Minibinder mutants against a cadherin domain-containing protein

The surface that the binder covers on its target, a cadherin domain-containing protein, combines an N-terminal loop and helical segment with strands and loops from further along the chain. It presents leucines and phenylalanines among charged and amide side chains. The binder is a 65-residue miniprotein with three helices. All structures and binding effects described here are computed, and none has been measured.

Target sequence: MKLNDFLKTELLGNKFLAVKGYSEVLDRETQKLSAYRLNVSIQDESSDFFMEMIQVKVNNVAPSLSVQDLKNNKTTPVLLQDLNVGQFNGNLWFSCADVLPANK

Starting binder sequence: SPYFDAKAFDAAIDIIEEESGKKEFADQLRELNRKESKKVKSPKDADNMSIKAFKIMLNYQKRHQ

Predicted complex (target, then binder):
């Protein structure tokens, strides 16, 4: 049994708010865009993590909500497709396959 | 307890400490295991244990970013 077996994205609930816009992640070798990063607030009031902030790596260079859709001066309700969580040496990481509009 | 394997949790912590050298982080998780694992008697108790471990990791990451 690994420590990651105790990390379950279900514990975060299913309501998320993107805070500001994307940051770019570049491949170290090619310097080409490889992913985005997004600050996300957990907004499910039933979750013990309500109002916690996480940083999510978006493994998609053309997410469904675009760079223009997520601006640095606003917050936006989002769905995080295939949200995953793990840890490496005690450092939590979060990732998703896409960022989609959430129905309010 | 069929809902939580305290020995497996300790073994996972030992691996993290060995690989990372993060003794204080590992000790926080060990203390959680020592205090709480005996109280895990249901799936909900196991989820509460997971929540507490998750919070320890999240808080550690905030302090060391």
């Amino acid at each position: 049994m690994k420590l990651n077996d105790f990390l379950k994205t279900e514990l975060l609930g299913n309501k998320f708010l993107a805070v500001k816009g994307y940051s770019e992640v570049l491949d170290r070798e090619t310097q080409k865009l490889s992913a985005y990063r997004l600050n996300v607030s957990i907004q499910d009031e039933s979750s013990d993590f309500f109002m916690e902030m996480i940083q999510v790596k978006v493994n998609n260079v053309a997410p469904s909500l675009s760079v223009q859709d997520l601006k640095n001066n606003k917050t936006t309700p989002v769905l995080l497709q295939d949200l995953n969580v793990g840890q490496f040496n005690g450092n939590l990481w979060f990732s998703c396959a896409d960022v989609l509009p959430a129905n309010k | 307890s069929p809902y939580f394997d305290a020995k497996a949790f300790d073994a996972a912590i030992d691996i993290i400490e060995e690989e990372s050298g993060k003794k204080e982080f590992a000790d926080q998780l060990r203390e959680l295991n020592r205090k709480e694992s005996k109280k895990v008697k249901s799936p909900k108790d196991a989820d509460n244990m997971s929540i507490k471990a998750f919070k320890i990791m999240l808080n550690y990451q905030k302090r060391h970013q």

Each mutant is made from, and compared with, the working design, meaning the best binder up to that point. All mutations are in the binder.

For binding to the target, p.Leu29Lys + p.Leu58Asp is predicted to be strongly detrimental, and the starting design stays. Binder Leu58, in helix 3, rests against target Glu52 and Leu92, while Leu29, in helix 2, only grazes target Leu3. The mutant cannot be placed reliably on the target. An aspartate beside a glutamate and a leucine is plausibly unfavorable, but its effect cannot be separated from that of the lysine.

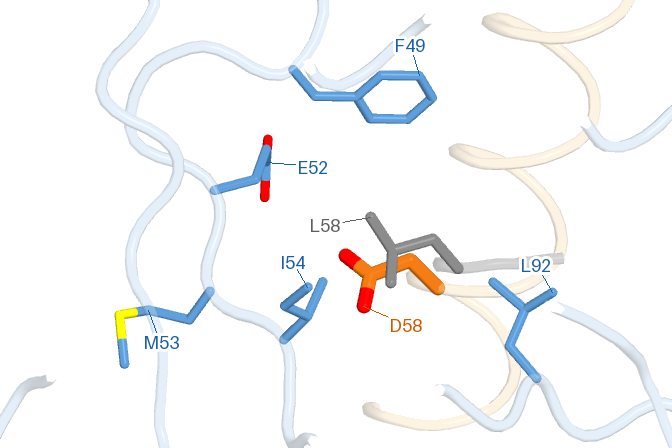
The p.Leu58Asp site near target Phe49, Glu52 and Leu92, with the old side chain in gray, the new one in orange and target residues in blue. Only one of the repeated predictions is pictured each time, with dashes for its possible hydrogen bonds; a bond that most other predictions lack is treated as absent in the text.

The predicted binding of the p.Glu19Gln mutant parallels that of the working design, so glutamate remains. Either side chain at this helix 1 position only brushes target Asn89, which suggests that the charge matters little in this background.

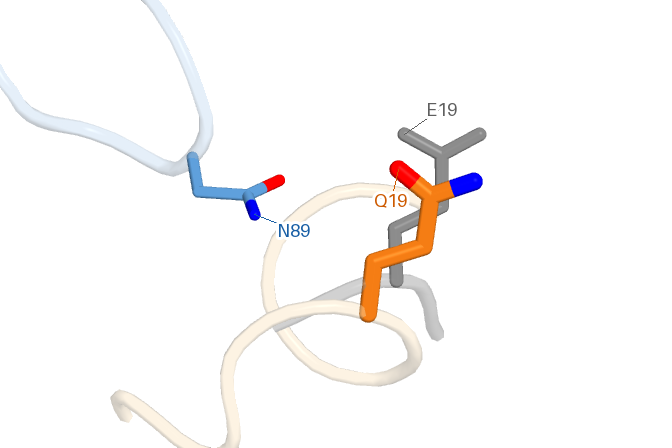
The p.Glu19Gln mutation beside target Asn89.

Between the working design and p.Ser20Gln, neither is the better predicted binder, and serine is retained. Binder Ser20, in helix 1, lies against target Asn89. The longer glutamine also reaches target Phe88 and hydrogen bonds to Gln87 and the Asn89 backbone. However, binder Lys22 loses its hydrogen bonds to target Asn89 and Asn91, so gains and losses may cancel.

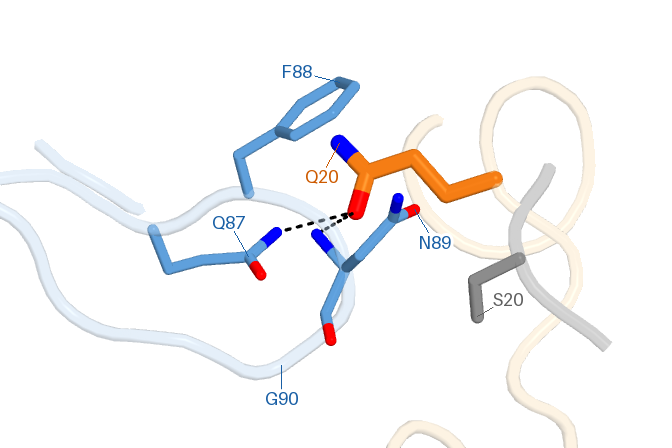
The p.Ser20Gln mutation with target Gln87, Phe88, Asn89 and Gly90.

For modelled binding, p.Asp5Glu is neutral and is not kept. Asp5, in the binder's N-terminal loop, has no lasting contact with the target, and the extra methylene of glutamate brings only a glancing touch of target Met1.

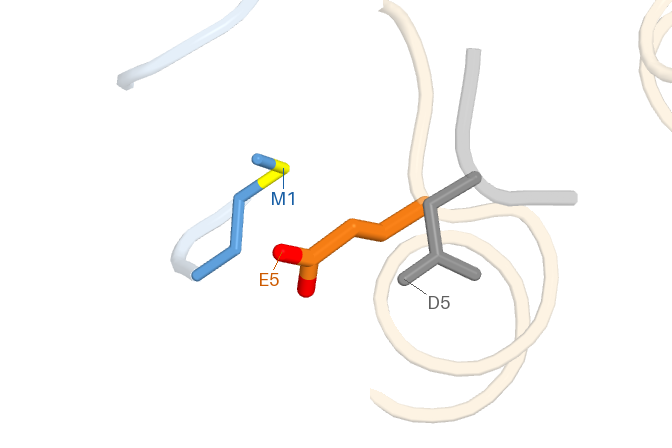
The p.Asp5Glu mutation near target Met1.

The p.Tyr60Leu mutant is expected to bind about as well as the working design, which stands. Neither residue at this helix 3 position engages the target steadily, which may explain why the aromatic ring is dispensable.

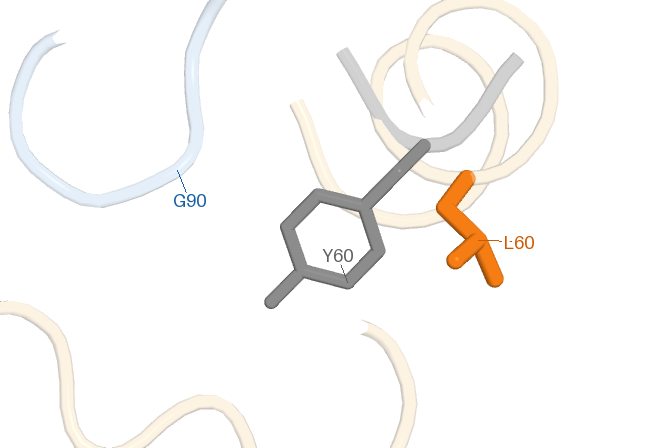
The p.Tyr60Leu mutation near target Gly90.

Of the working design and p.Ile51Val, the prediction favors neither, and isoleucine stays. Both branched side chains reach from helix 3 to target Leu11, Asp48 and Phe49. Valine appears large enough to cover the same patch.

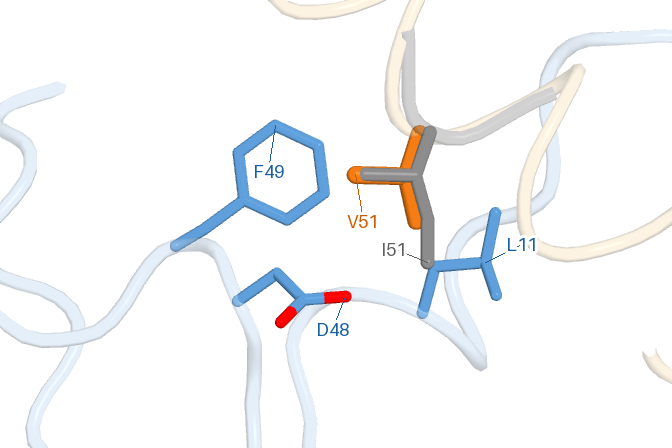
The p.Ile51Val mutation with target Leu11, Asp48 and Phe49.

The computed effect of p.Phe9Tyr on binding is neutral, leaving the working design unchanged. This helix 1 ring sits against target Leu3 and Phe6 with or without the hydroxyl, so the shared ring probably supplies what the site needs.

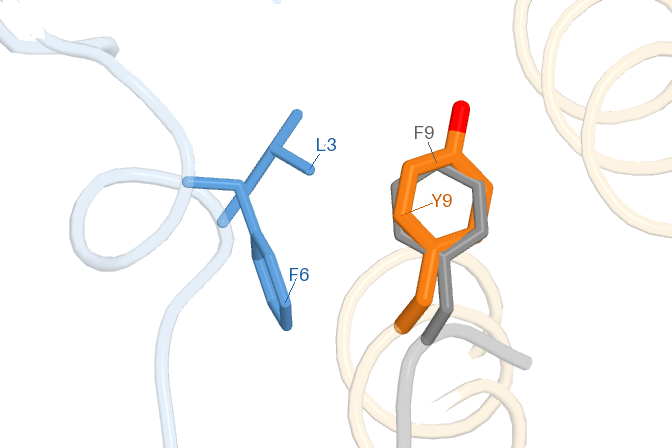
The p.Phe9Tyr mutation with target Leu3 and Phe6.

In predicted binding, p.Met57Lys + p.Lys62Tyr falls far below the working design and is set aside. In binder helix 3, Met57 nestles among target Leu3, Leu7 and Leu92, and binder Lys62 forms a salt bridge with target Glu52. No dependable bound arrangement emerges for the mutant. Putting a charge among leucines and removing an ion pair could each be costly, and their shares of the loss are unknown.

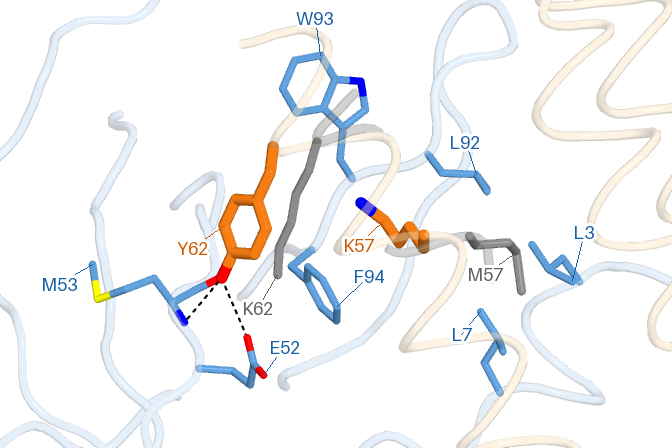
The p.Met57Lys + p.Lys62Tyr mutations with target residues including Leu3, Leu7, Glu52 and Leu92.

Of the working design and p.Ala12Phe + p.Ile15Lys, the better predicted binder is the mutant, and both helix 1 mutations are carried forward. Binder Ala12 touches target Lys2 and Leu3, whereas phenylalanine contacts only Leu3, from which binder Phe9 and Ile16 disengage. Position 15 has no persistent target contact before or after. The large ring may take over the covering of target Leu3, and lysine may suit a position off the interface better than isoleucine, but the contacts do not clearly explain the gain, and neither mutation is tested alone.

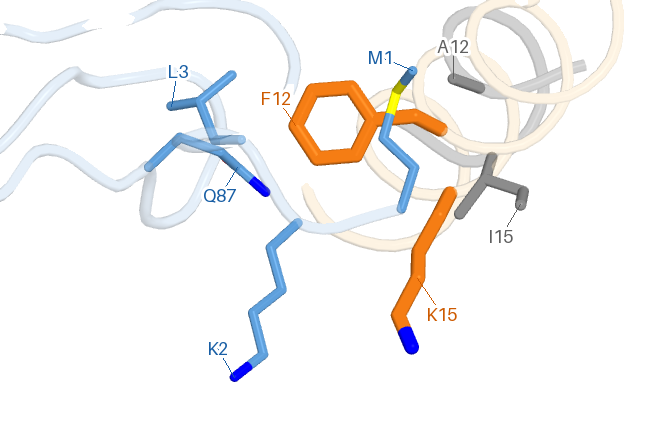
The p.Ala12Phe + p.Ile15Lys mutations with target Met1, Lys2, Leu3 and Gln87.

For binding to the target, p.Asp5Ser is computed to be neutral and is not adopted. In this background both aspartate and serine just skim target Met1. Together with the glutamate mutant, this suggests that the loop position is fairly indifferent to length and negative charge.

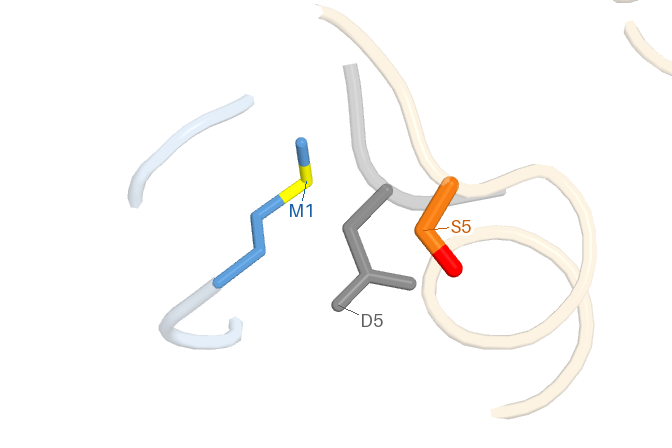
The p.Asp5Ser mutation near target Met1.

The modelled binding of p.Phe54Leu is about level with that of the working design, so phenylalanine stays. Binder Phe54, in helix 3, fits among target Leu7, Phe49, Leu92 and Phe94. Leucine keeps these partners except Phe94, implying that this hydrophobic site does not require an aromatic ring.

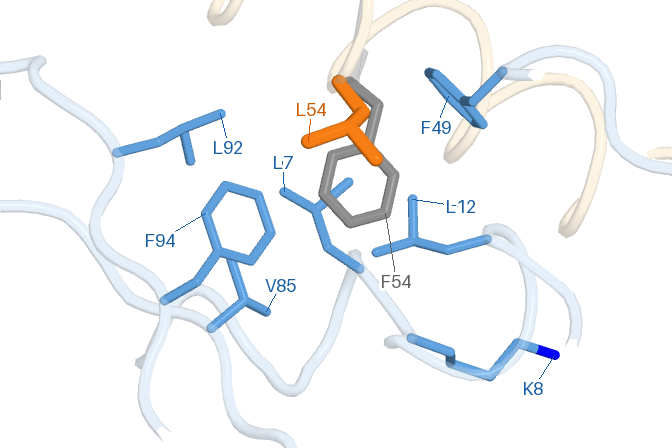
The p.Phe54Leu mutation with target residues including Leu7, Phe49, Leu92 and Phe94.

Between the working design and p.Ala53Ile, the mutant is expected to bind better, and it becomes the working design. Binder Ala53, in helix 3, makes no sustained contact, while isoleucine reaches target Leu7. The neighboring binder Phe54 also picks up target Leu11. The larger nonpolar side chain probably helps by extending the hydrophobic face of the helix toward the target's N-terminal loop.

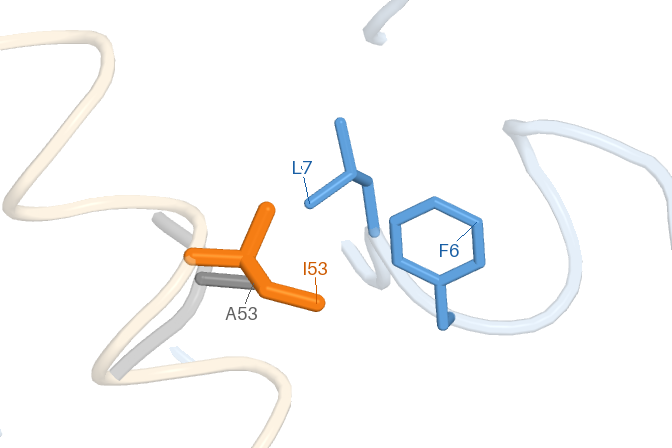
The p.Ala53Ile mutation with target Phe6 and Leu7.

For predicted binding, p.Phe54Met is strongly beneficial and is carried forward. Here the phenylalanine contacts target Leu7, Leu11, Phe49, Val85, Leu92 and Phe94, while methionine lies against Leu7, Lys8 and Phe49. Elsewhere, binder Phe12 gains target Leu7 as binder Ile53 loses it, binder Glu19 hydrogen bonds to the backbone of target Asn89, and binder Ser50 meets target Lys8. The narrower footprint of methionine does not itself explain the gain. Its flexible, unbranched chain may let helices 1 and 3 settle more favorably than a rigid ring or branched leucine does, although leucine is tested only without binder Ile53.

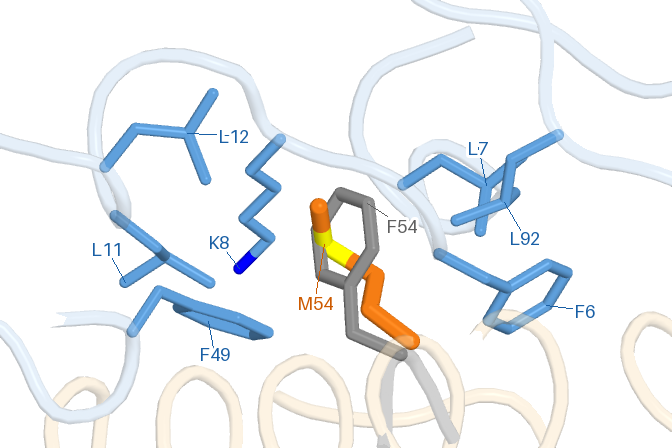
The p.Phe54Met mutation with target residues including Leu7, Lys8, Leu11, Phe49 and Leu92.

The p.Asp47Trp mutant underperforms the working design in computed binding and is dropped. Binder Asp47, in helix 3, forms a salt bridge with target Lys8 and touches Leu11. Tryptophan lies against target Glu10 and Leu11 but cannot form the ion pair, and its added surface apparently fails to compensate.

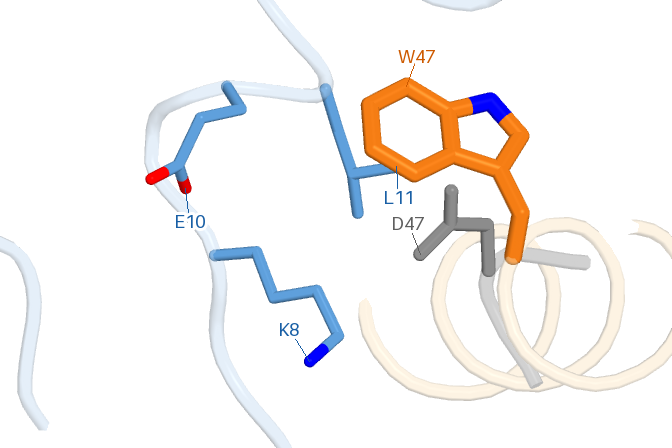
The p.Asp47Trp mutation with target Lys8, Glu10 and Leu11.

Of the working design and p.Leu58Pro, the better predicted binder is the working design, which is retained. Binder Leu58 presses against target Phe49 and Leu92. Proline gives up that packing and shows only a backbone hydrogen bond with Leu92. Binder Glu19 also loses its hydrogen bonds to target Gln87 and Asn89, though binder Lys55 gains a salt bridge with target Glu52. Lost hydrophobic contact and strain from a proline within helix 3 are both likely costs.

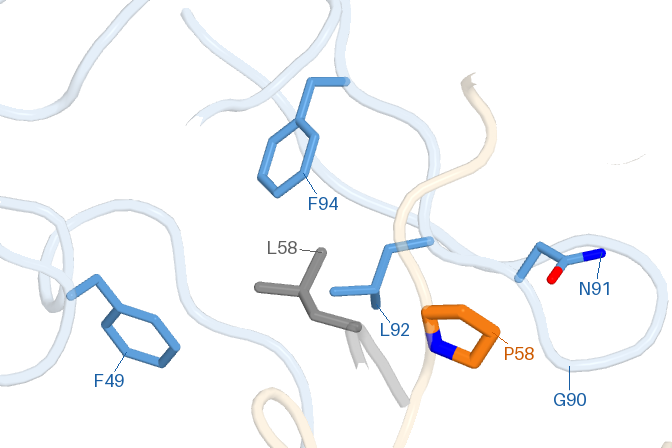
The p.Leu58Pro mutation with target residues including Phe49, Asn91 and Leu92.

For binding to the target, p.Leu58Met is predicted to be neutral, and leucine remains. Methionine preserves the contacts with target Phe49 and Leu92 and adds Phe94. Set beside the proline and aspartate-containing mutants, this suggests that a nonpolar, helix-compatible residue is what counts here, with no evident benefit from extra reach.

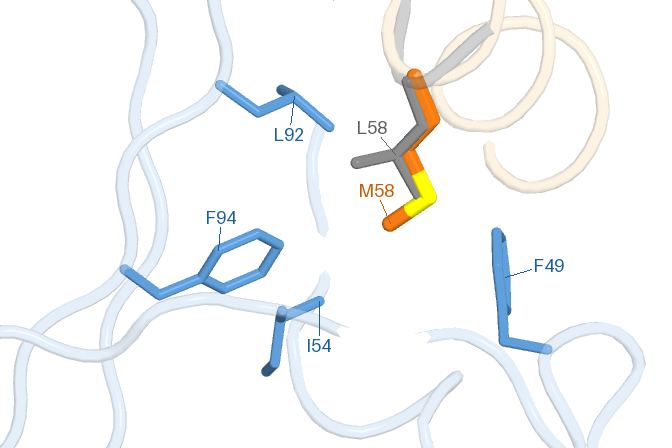
The p.Leu58Met mutation with target Phe49, Ile54, Leu92 and Phe94.

The best design overall carries p.Ala12Phe + p.Ile15Lys + p.Ala53Ile + p.Phe54Met and is predicted to bind far better than the starting design.

Final binder sequence: SPYFDAKAFDAFIDKIEEESGKKEFADQLRELNRKESKKVKSPKDADNMSIKIMKIMLNYQKRHQ

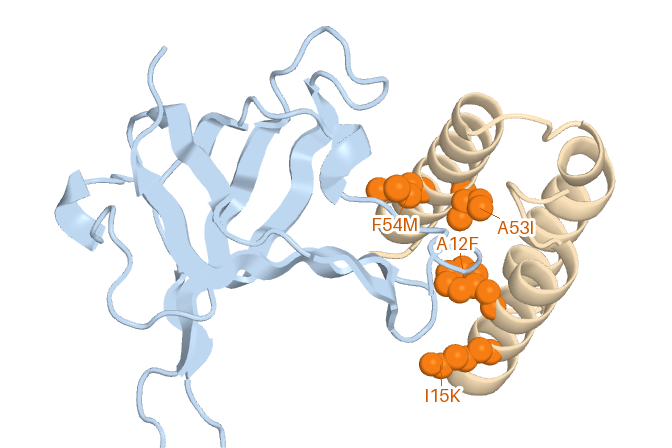
The whole final complex, with the target in pale blue, the binder in pale orange and side chains that differ from the start as orange spheres.

Against this target, the predictions favor a hydrophobic face on binder helix 3 that covers target Phe6, Leu7, Leu11, Phe49 and Leu92. On that face they prefer methionine to phenylalanine at 54 and isoleucine to alanine at 53, and they accept isoleucine or valine at 51 and leucine or methionine at 58, with Met57 alongside. Complementary charges flank the patch, pairing binder Asp47 with target Lys8 and binder Lys62 with target Glu52, although only Asp47 is tested alone.

On helix 1, the best predicted design sets aromatic rings at 9 and 12 against the target's N-terminal loop, with binder Phe12 supported only in combination with Lys15. Polar residues at binder positions 19, 20 and 22 meet the target around Gln87 and Asn89. Positions 5, 9, 19, 20 and 60 tolerate the substitutions tried, in the backgrounds tested. The predictions argue against trading the Asp47 salt bridge for bulk and against proline at 58. Less certainly, since the evidence comes from double mutants, they also argue against charged residues at 57 or 58.